# Reading a minibinder interface on an NmrA-like protein

The starting design is a 63-residue minibinder that lays its first strand alongside a strand of its target, an NmrA-like domain-containing protein from Actinomycetes.

Starting design: MSFRIHVDPRERPADDGERRVAVYPLPRETGRKYERTVRAREEDGELVVVNLEEHFASFADLL

Target: MPGQLRSGDVVRGPYASAATSPIHPGDFAAAVIACLDAPSHAGQVYDVTGPVSLTHEEQIKLIGEALGRSLSYEELEPAVARKAISPYAPADVLFEDWGAHLDRPAHVTGTIERFIGRPLSTPAAWAADLASRI

Predicted structure:
Amino acid sequence: MPGQLRSGDVVRGPYASAATSPIHPGDFAAAVIACLDAPSHAGQVYDVTGPVSLTHEEQIKLIGEALGRSLSYEELEPAVARKAISPYAPADVLFEDWGAHLDRPAHVTGTIERFIGRPLSTPAAWAADLASRI
Amino acid sequence: MSFRIHVDPRERPADDGERRVAVYPLPRETGRKYERTVRAREEDGELVVVNLEEHFASFADLL
């Protein structure tokens, strides 16, 4: 499934209404560094999320806006999507997460903002970063 | 994609000066099977994550 955006404006994938809270790679790196910089984090486990719950369809729309393209999302049958994704990603963990968040908000936490001392990057910034790598 | 960061209480600089944390995707039980090591190295007095691109397998990154 990688490379779809290089070949067309219709994106095919799992569960249009599944939500996740994508994190900007720069914020992820800052969170890792912050966790290493203070001994108080030793032995702790933190959830690291982006700031906003977005459905797959909303994510594709934001990426389209960053690219200057009108992208649309076509939902594949779950078994078809799983087969297409499993060579590239941990499909069982992804499908468990997506299936738990159909038409429901994804987990969002402010924990990492406190550690890095600034707000997380916006969904638009996340989409722009992803678009720049296509 | 959301993650969990686990700072091992035994973590300390390796002989090469590299720092490490465990990261795995949510949900928690299934995600533990896909634990990865994020590596950071001191460069010019600052920690820098050296394998950042390896850790972004979100839905959108599969496009």

Every structure and binding outcome here comes from computational prediction, not measurement. Residues belong to the binder unless introduced with the word "target".

Along the paired strand, F3 makes a backbone hydrogen bond with target V48, I5 with target Y46, and V7 with target G43 and Q44. The binder's sheet and second helix cover a largely nonpolar surface formed by target P25, F28, A29, V32, I33 and L36. T30 and Y34 hydrogen-bond to target E96 and D92 respectively, while the terminal L63 nestles among target L5, V11 and I60.

## I5→Q and H55→F

Problem: Would you keep the mutant with I5→Q and H55→F, or drop it?

Solution: Keep it; predicted binding improves. Q5 takes over F3's contact with target F28 and backbone bond to target V48, suggesting that the strand slides by two residues. F3 moves to target L94, and R4 gains a salt bridge to target D97. In the second helix, F55 loses the histidine's contact with target F28. Neither edit can be credited alone, and both carry forward.

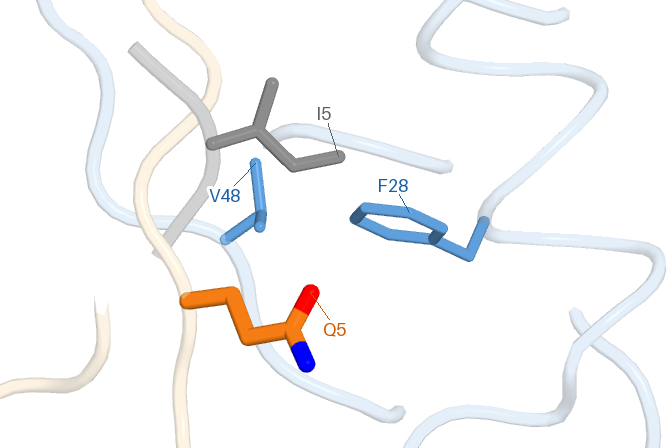
I5→Q near target F28 and V48, with the old binder overlaid on the new pose, the old side chain gray, the new one orange and target residues blue. Here and below, any dashes link polar atoms that lie close in one sampled model; only those that persist from model to model count as bonds in the text.

## F3→Q, R4→L and A40→S

Problem: Would the binder bind better or worse after F3→Q, R4→L and A40→S?

Solution: Far worse, the prediction suggests, and no reliable placement emerges. Previously F3 touches target L94, R4 pairs with target D97, and A40 only grazes target L36. Removing both a ring and a positive charge from the first strand plausibly undermines its grip.

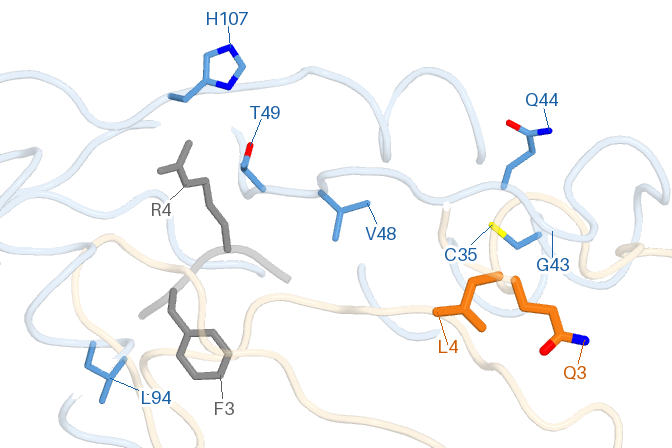
R4→L and F3→Q overlaid on the earlier pose, with target V48, T49, L94 and H107 among the residues shown.

## R19→E and L52→V

Problem: If R19→E and L52→V were the only differences from the best design so far, would binding remain the same?

Solution: No, it is predicted to fall sharply. In the second strand, R19 touches target L36 and hydrogen-bonds to its backbone; E19, a poor hydrogen-bond donor, does neither. V52 still reaches target P25 and A29, but the pose shifts and V21 leaves target V32 and L36. The sheet may have lost an anchor.

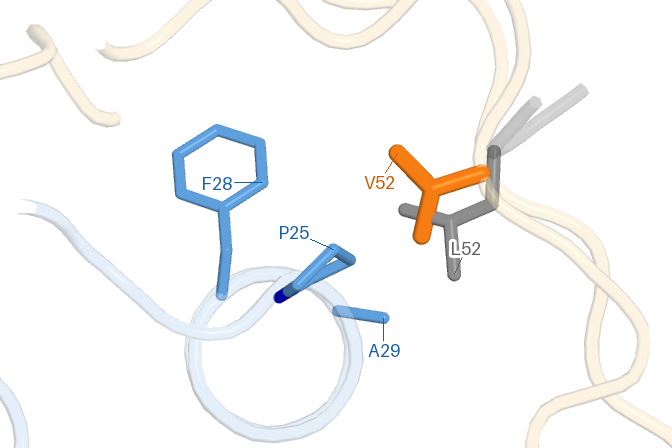
L52→V beside target P25, F28 and A29.

## Q5→E, H6→Q and L63→D

Problem: Compare the mutant carrying Q5→E, H6→Q and L63→D with the best design so far: which binds more tightly?

Solution: The best design so far is predicted to. E5 keeps its backbone bond but leaves target F28, and Q6 trades contact with target Y46 for a hydrogen bond to target D47. D63 abandons target L5, V11 and I60, probably because a charged group prefers water to these oily side chains.

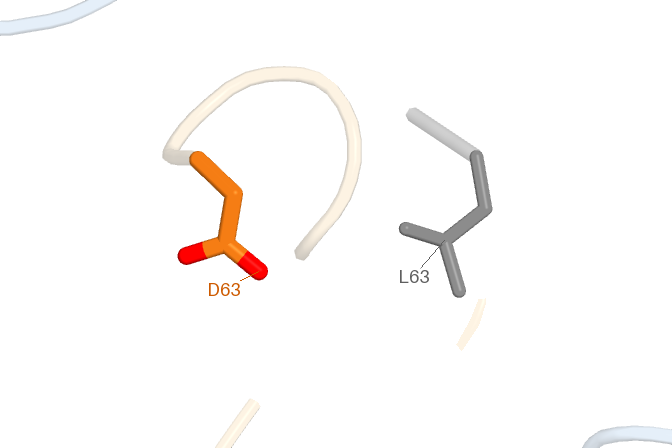
L63→D, with the old binder overlaid on the new pose and no target residue near enough to draw.

## V7→L and R20→W

Problem: State whether V7→L with R20→W is favourable or unfavourable for binding.

Solution: Neither; the pair looks neutral in the prediction and is not carried forward. L7 preserves valine's contacts with target C35, Y46 and V48 and also reaches target F115. W20, like the arginine, merely brushes target L36. An added contact need not bring a gain.

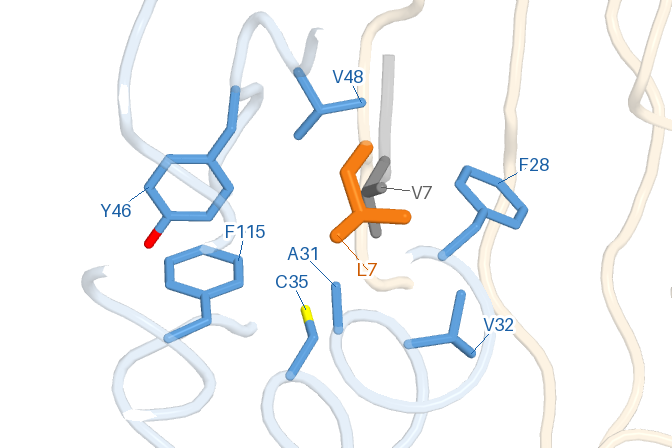
V7→L among target residues including C35, Y46, V48 and F115.

## V38→Y and L63→V

Problem: Can V38→Y with L63→V be regarded as beneficial for engaging the target?

Solution: No, the computed effect is detrimental. In the third strand, Y38 keeps target F28 but loses target V32. V63 still makes backbone bonds, yet its side chain no longer rests against target L5 and I60. Tyrosine may be too bulky for one site, or valine too short for the other.

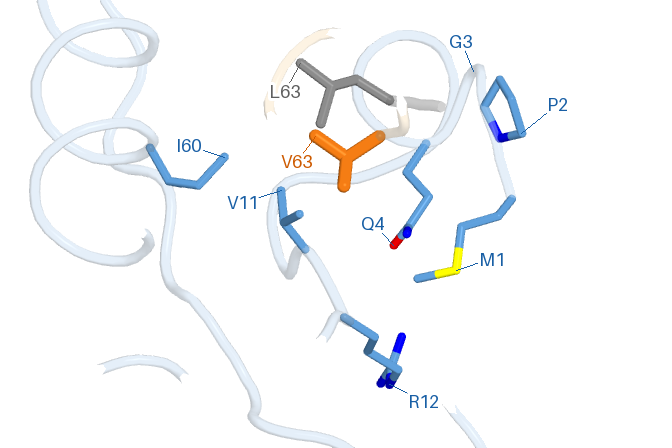
L63→V with target residues including G3, Q4, V11 and I60.

## V7→G, P9→T and K33→P

Problem: Would you keep or drop the mutant with V7→G, P9→T and K33→P?

Solution: Drop it; modelled binding suffers. G7 loses target C35 and V48 and the backbone bond to target Y46. T9 retains only a trace of proline's contact with target A42, and P33 forfeits lysine's salt bridge to target D92. Glycine's flexibility may also loosen the paired strand.

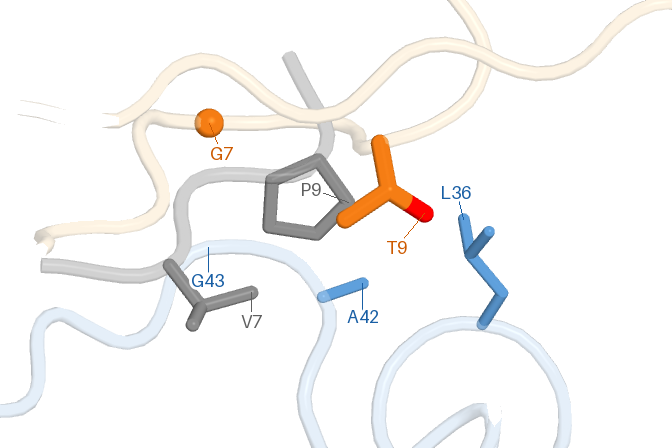
V7→G and P9→T near target L36, A42 and G43, with the old binder overlaid on the new pose.

## G31→A and L47→I

Problem: Would binding be better or worse after G31→A and L47→I?

Solution: Much worse, by prediction, with no trustworthy pose. Beforehand, G31 in the first helix skims target V93, and L47 in the fourth strand lies against target I33 and L36. These contacts do not explain why such modest edits cost so much.

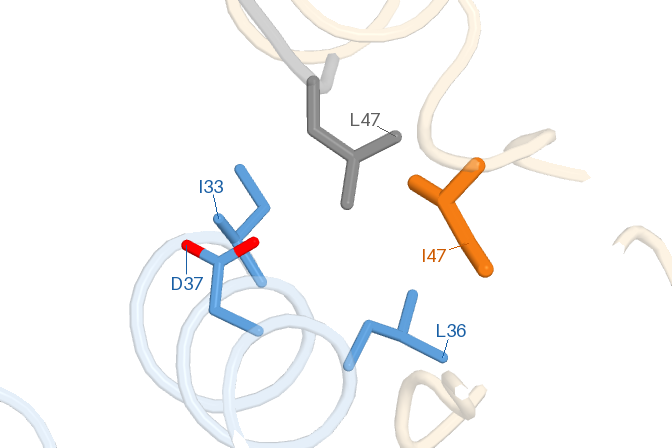
L47→I overlaid on the earlier pose, beside target I33, L36 and D37.

## R28→E, L47→M, F59→Y and L63→Q

Problem: With only R28→E, L47→M, F59→Y and L63→Q changed, would binding stay the same?

Solution: No, it is expected to decrease. Reversing the charge at position 28 removes a salt bridge to target D47, M47 loses target L36, and the pose shifts. Neither ring at position 59 has a stable partner. Polar Q63 leaves target L5, V11 and I60, again suggesting that this patch suits leucine.

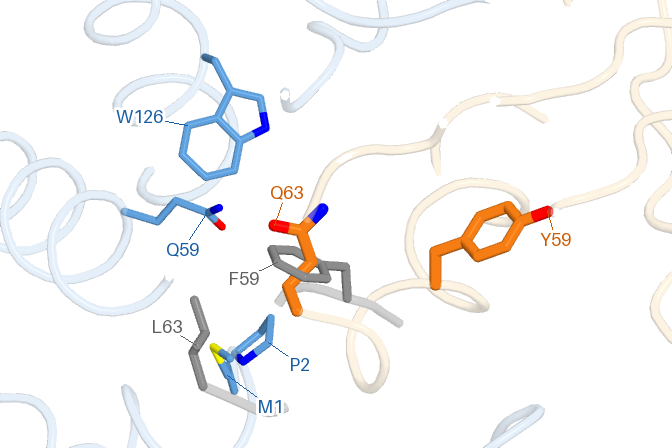
L63→Q and F59→Y with target M1, P2, Q59 and W126, the old binder overlaid on the new pose.

## D8→Y, R28→H, F56→Y and L62→V

Problem: Which binds more tightly, the mutant with D8→Y, R28→H, F56→Y and L62→V, or the best design so far?

Solution: The best design so far, by a wide predicted margin; the mutant cannot be placed reliably. Before the edits, D8 is peripheral, R28 pairs with target D47, F56 covers target P25 and F28, and L62 meets target Y88. A hydroxyl at position 56 might suit that nonpolar surface poorly, but no single cause is isolated.

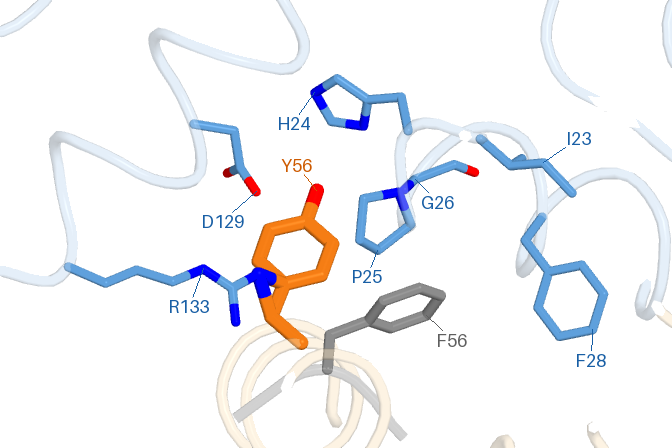
F56→Y among target residues including I23, P25 and F28.

## Q5→V, H6→M and T30→V

Problem: State whether combining Q5→V, H6→M and T30→V is favourable or unfavourable.

Solution: Favourable, as modelled, and all three carry forward. The strand regains its starting alignment: V5 bonds to the backbone of target Y46 and touches target V48, while F3 returns to target F28. Valine's preference for strands may help, though it is not tested alone. M6 stays on target V45, and V30 remains against target V93 but gives up the hydrogen bond to target E96.

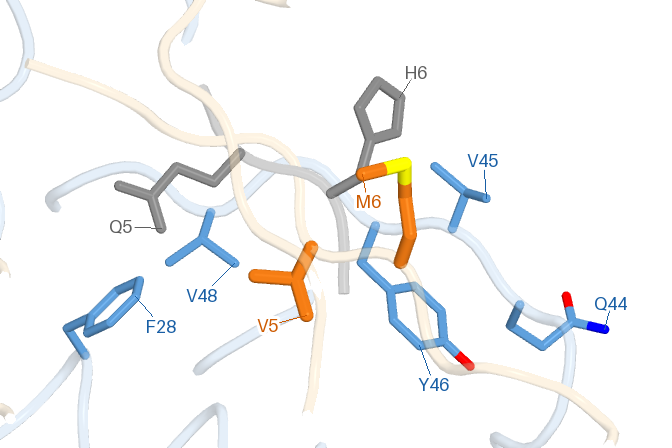
Q5→V and H6→M near target F28, Q44, V45, Y46 and V48, with the old binder overlaid on the new pose.

## L52→Q and F56→M

Problem: Can L52→Q with F56→M be considered beneficial?

Solution: No, it is predicted to be highly detrimental. Both second-helix positions lose target F28; position 52 also loses target A29, and position 56 target I23. Q52 gains a hydrogen bond to the backbone of target P25, apparently poor compensation for the lost nonpolar contact.

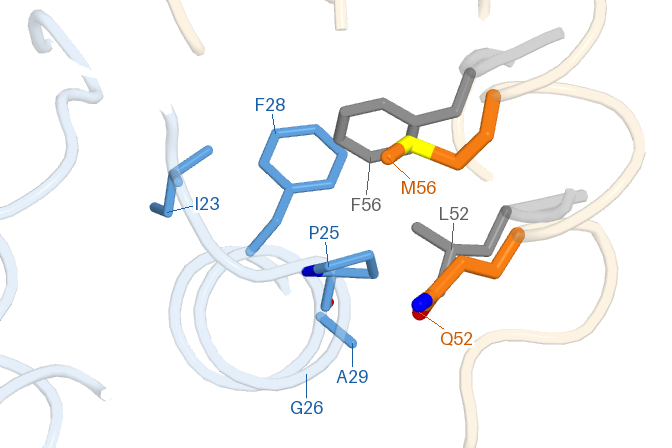
L52→Q and F56→M beside target I23, P25, G26, F28 and A29.

## M6→H, R20→F, R28→P and V30→T

Problem: Would you keep the mutant with M6→H, R20→F, R28→P and V30→T, or drop it?

Solution: Keep it; computed binding improves, and all four carry forward. T30 restores the hydrogen bond to target E96, while H6 stays on target V45. Position 20 still only grazes target L36, and position 28 has no lasting partner before or after. Elsewhere, D8 gains a backbone bond to target G43. The added bonds may help, but the credit cannot be divided.

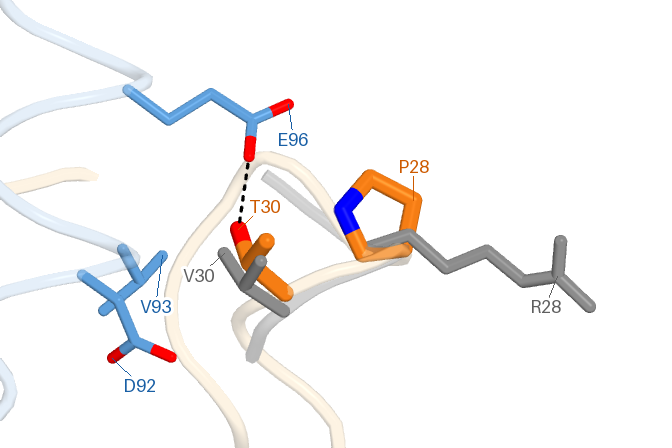
V30→T and R28→P with target D92, V93 and E96.

## M1→V, V5→Y and V7→M

Problem: Would the binder do better or worse with M1→V, V5→Y and V7→M?

Solution: Far worse, according to the prediction. V1 loses methionine's contact with target L94, and the strand slides again: Y5 pairs with target V48, and M7 with target Y46 instead of target G43 and Q44. A similar slide accompanies the first mutant's improvement, so alignment alone is no explanation; the larger side chains may fit poorly.

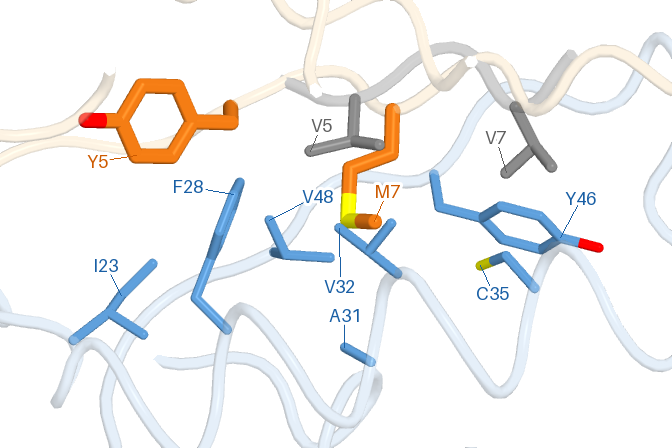
V7→M and V5→Y near target residues including F28, V32, Y46 and V48, with the old binder overlaid on the new pose.

## F56→H and L63→Y

Problem: If F56→H and L63→Y were the only changes, would binding remain the same?

Solution: No, modelled binding decreases. H56 keeps target P25 and F28. Y63, however, loses leucine's seat among target L5, V11, I60, I63 and L130, along with its backbone bond to target G3. The ring is plausibly too large for this pocket.

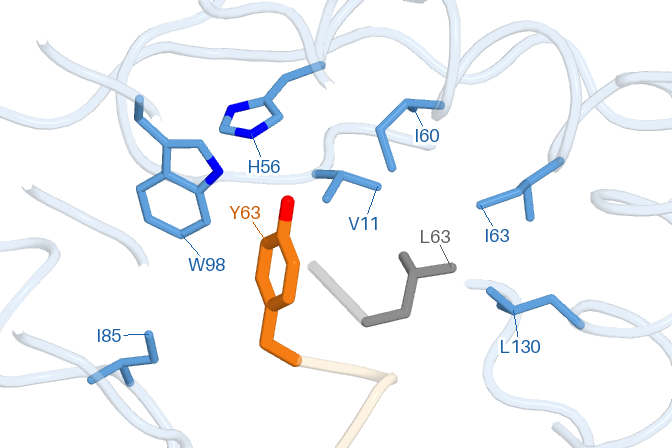
L63→Y with target residues including V11, H56, I60, I63 and L130.

## V5→R, G31→D, Y34→K and L52→A

Problem: Compare the mutant bearing V5→R, G31→D, Y34→K and L52→A with the best design so far: which binds more tightly?

Solution: The prediction strongly favours the best design so far and leaves the mutant's pose unresolved. The edits put charges where V5 meets target V48, G31 skims target V93 and Y34 bonds to target D92. They also shorten the side chain covering target P25 and A29. Any of these could contribute.

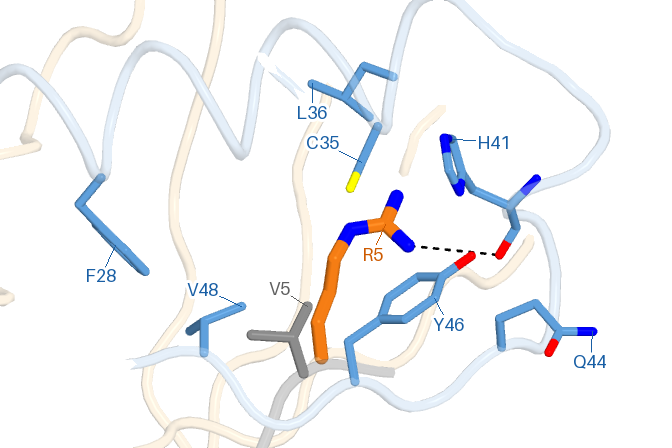
V5→R among target residues including F28, C35, Y46 and V48.

## F3→L, L26→Y, Y34→F and F55→W

Problem: State whether F3→L, L26→Y, Y34→F and F55→W together are favourable or unfavourable.

Solution: Strongly unfavourable, as computed. L3 keeps its backbone bond, but both it and W55 lose target F28. Y26 only brushes target D47. F34 retains target P90 and V93 but lacks the hydroxyl that bonds to target D92. The combined losses probably account for the decline.

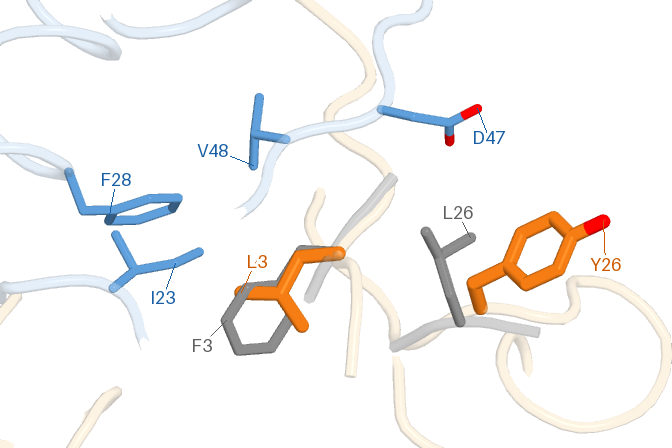
F3→L and L26→Y near target I23, F28, D47 and V48.

## What this target wants from a binder

The best design overall is the mutant made by M6→H, R20→F, R28→P and V30→T. Its net edits from the start are I5→V, R20→F, R28→P and H55→F. It is predicted to bind far better than the starting design, with a confidently modelled interface.

Final design: MSFRVHVDPRERPADDGERFVAVYPLPPETGRKYERTVRAREEDGELVVVNLEEFFASFADLL

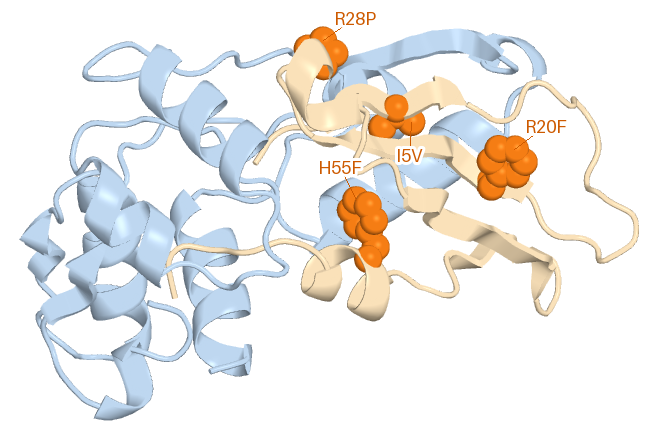
The final complex, with the target pale blue, the binder pale orange and side chains that differ from the start as orange spheres.

Because every mutant combines edits, preferences at single positions remain inferences. The predictions favour a strand paired with target G43, Q44, Y46 and V48, carrying phenylalanine at position 3 and compact nonpolar side chains at 5 and 7. They also favour nonpolar cover from V21, V23, V38, L47, V49, L52, F55 and F56 over the target helix bearing target F28, with leucine at 63 filling its own pocket.

Around that core, they favour hydrogen-bond donors: R19 for the backbone of target L36, T30 for target E96, and Y34 for target D92. They disfavour designs that shrink L52 or make it polar, replace F56 or G31, put glycine in the paired strand, or give position 63 a charged, polar, shorter or aromatic side chain.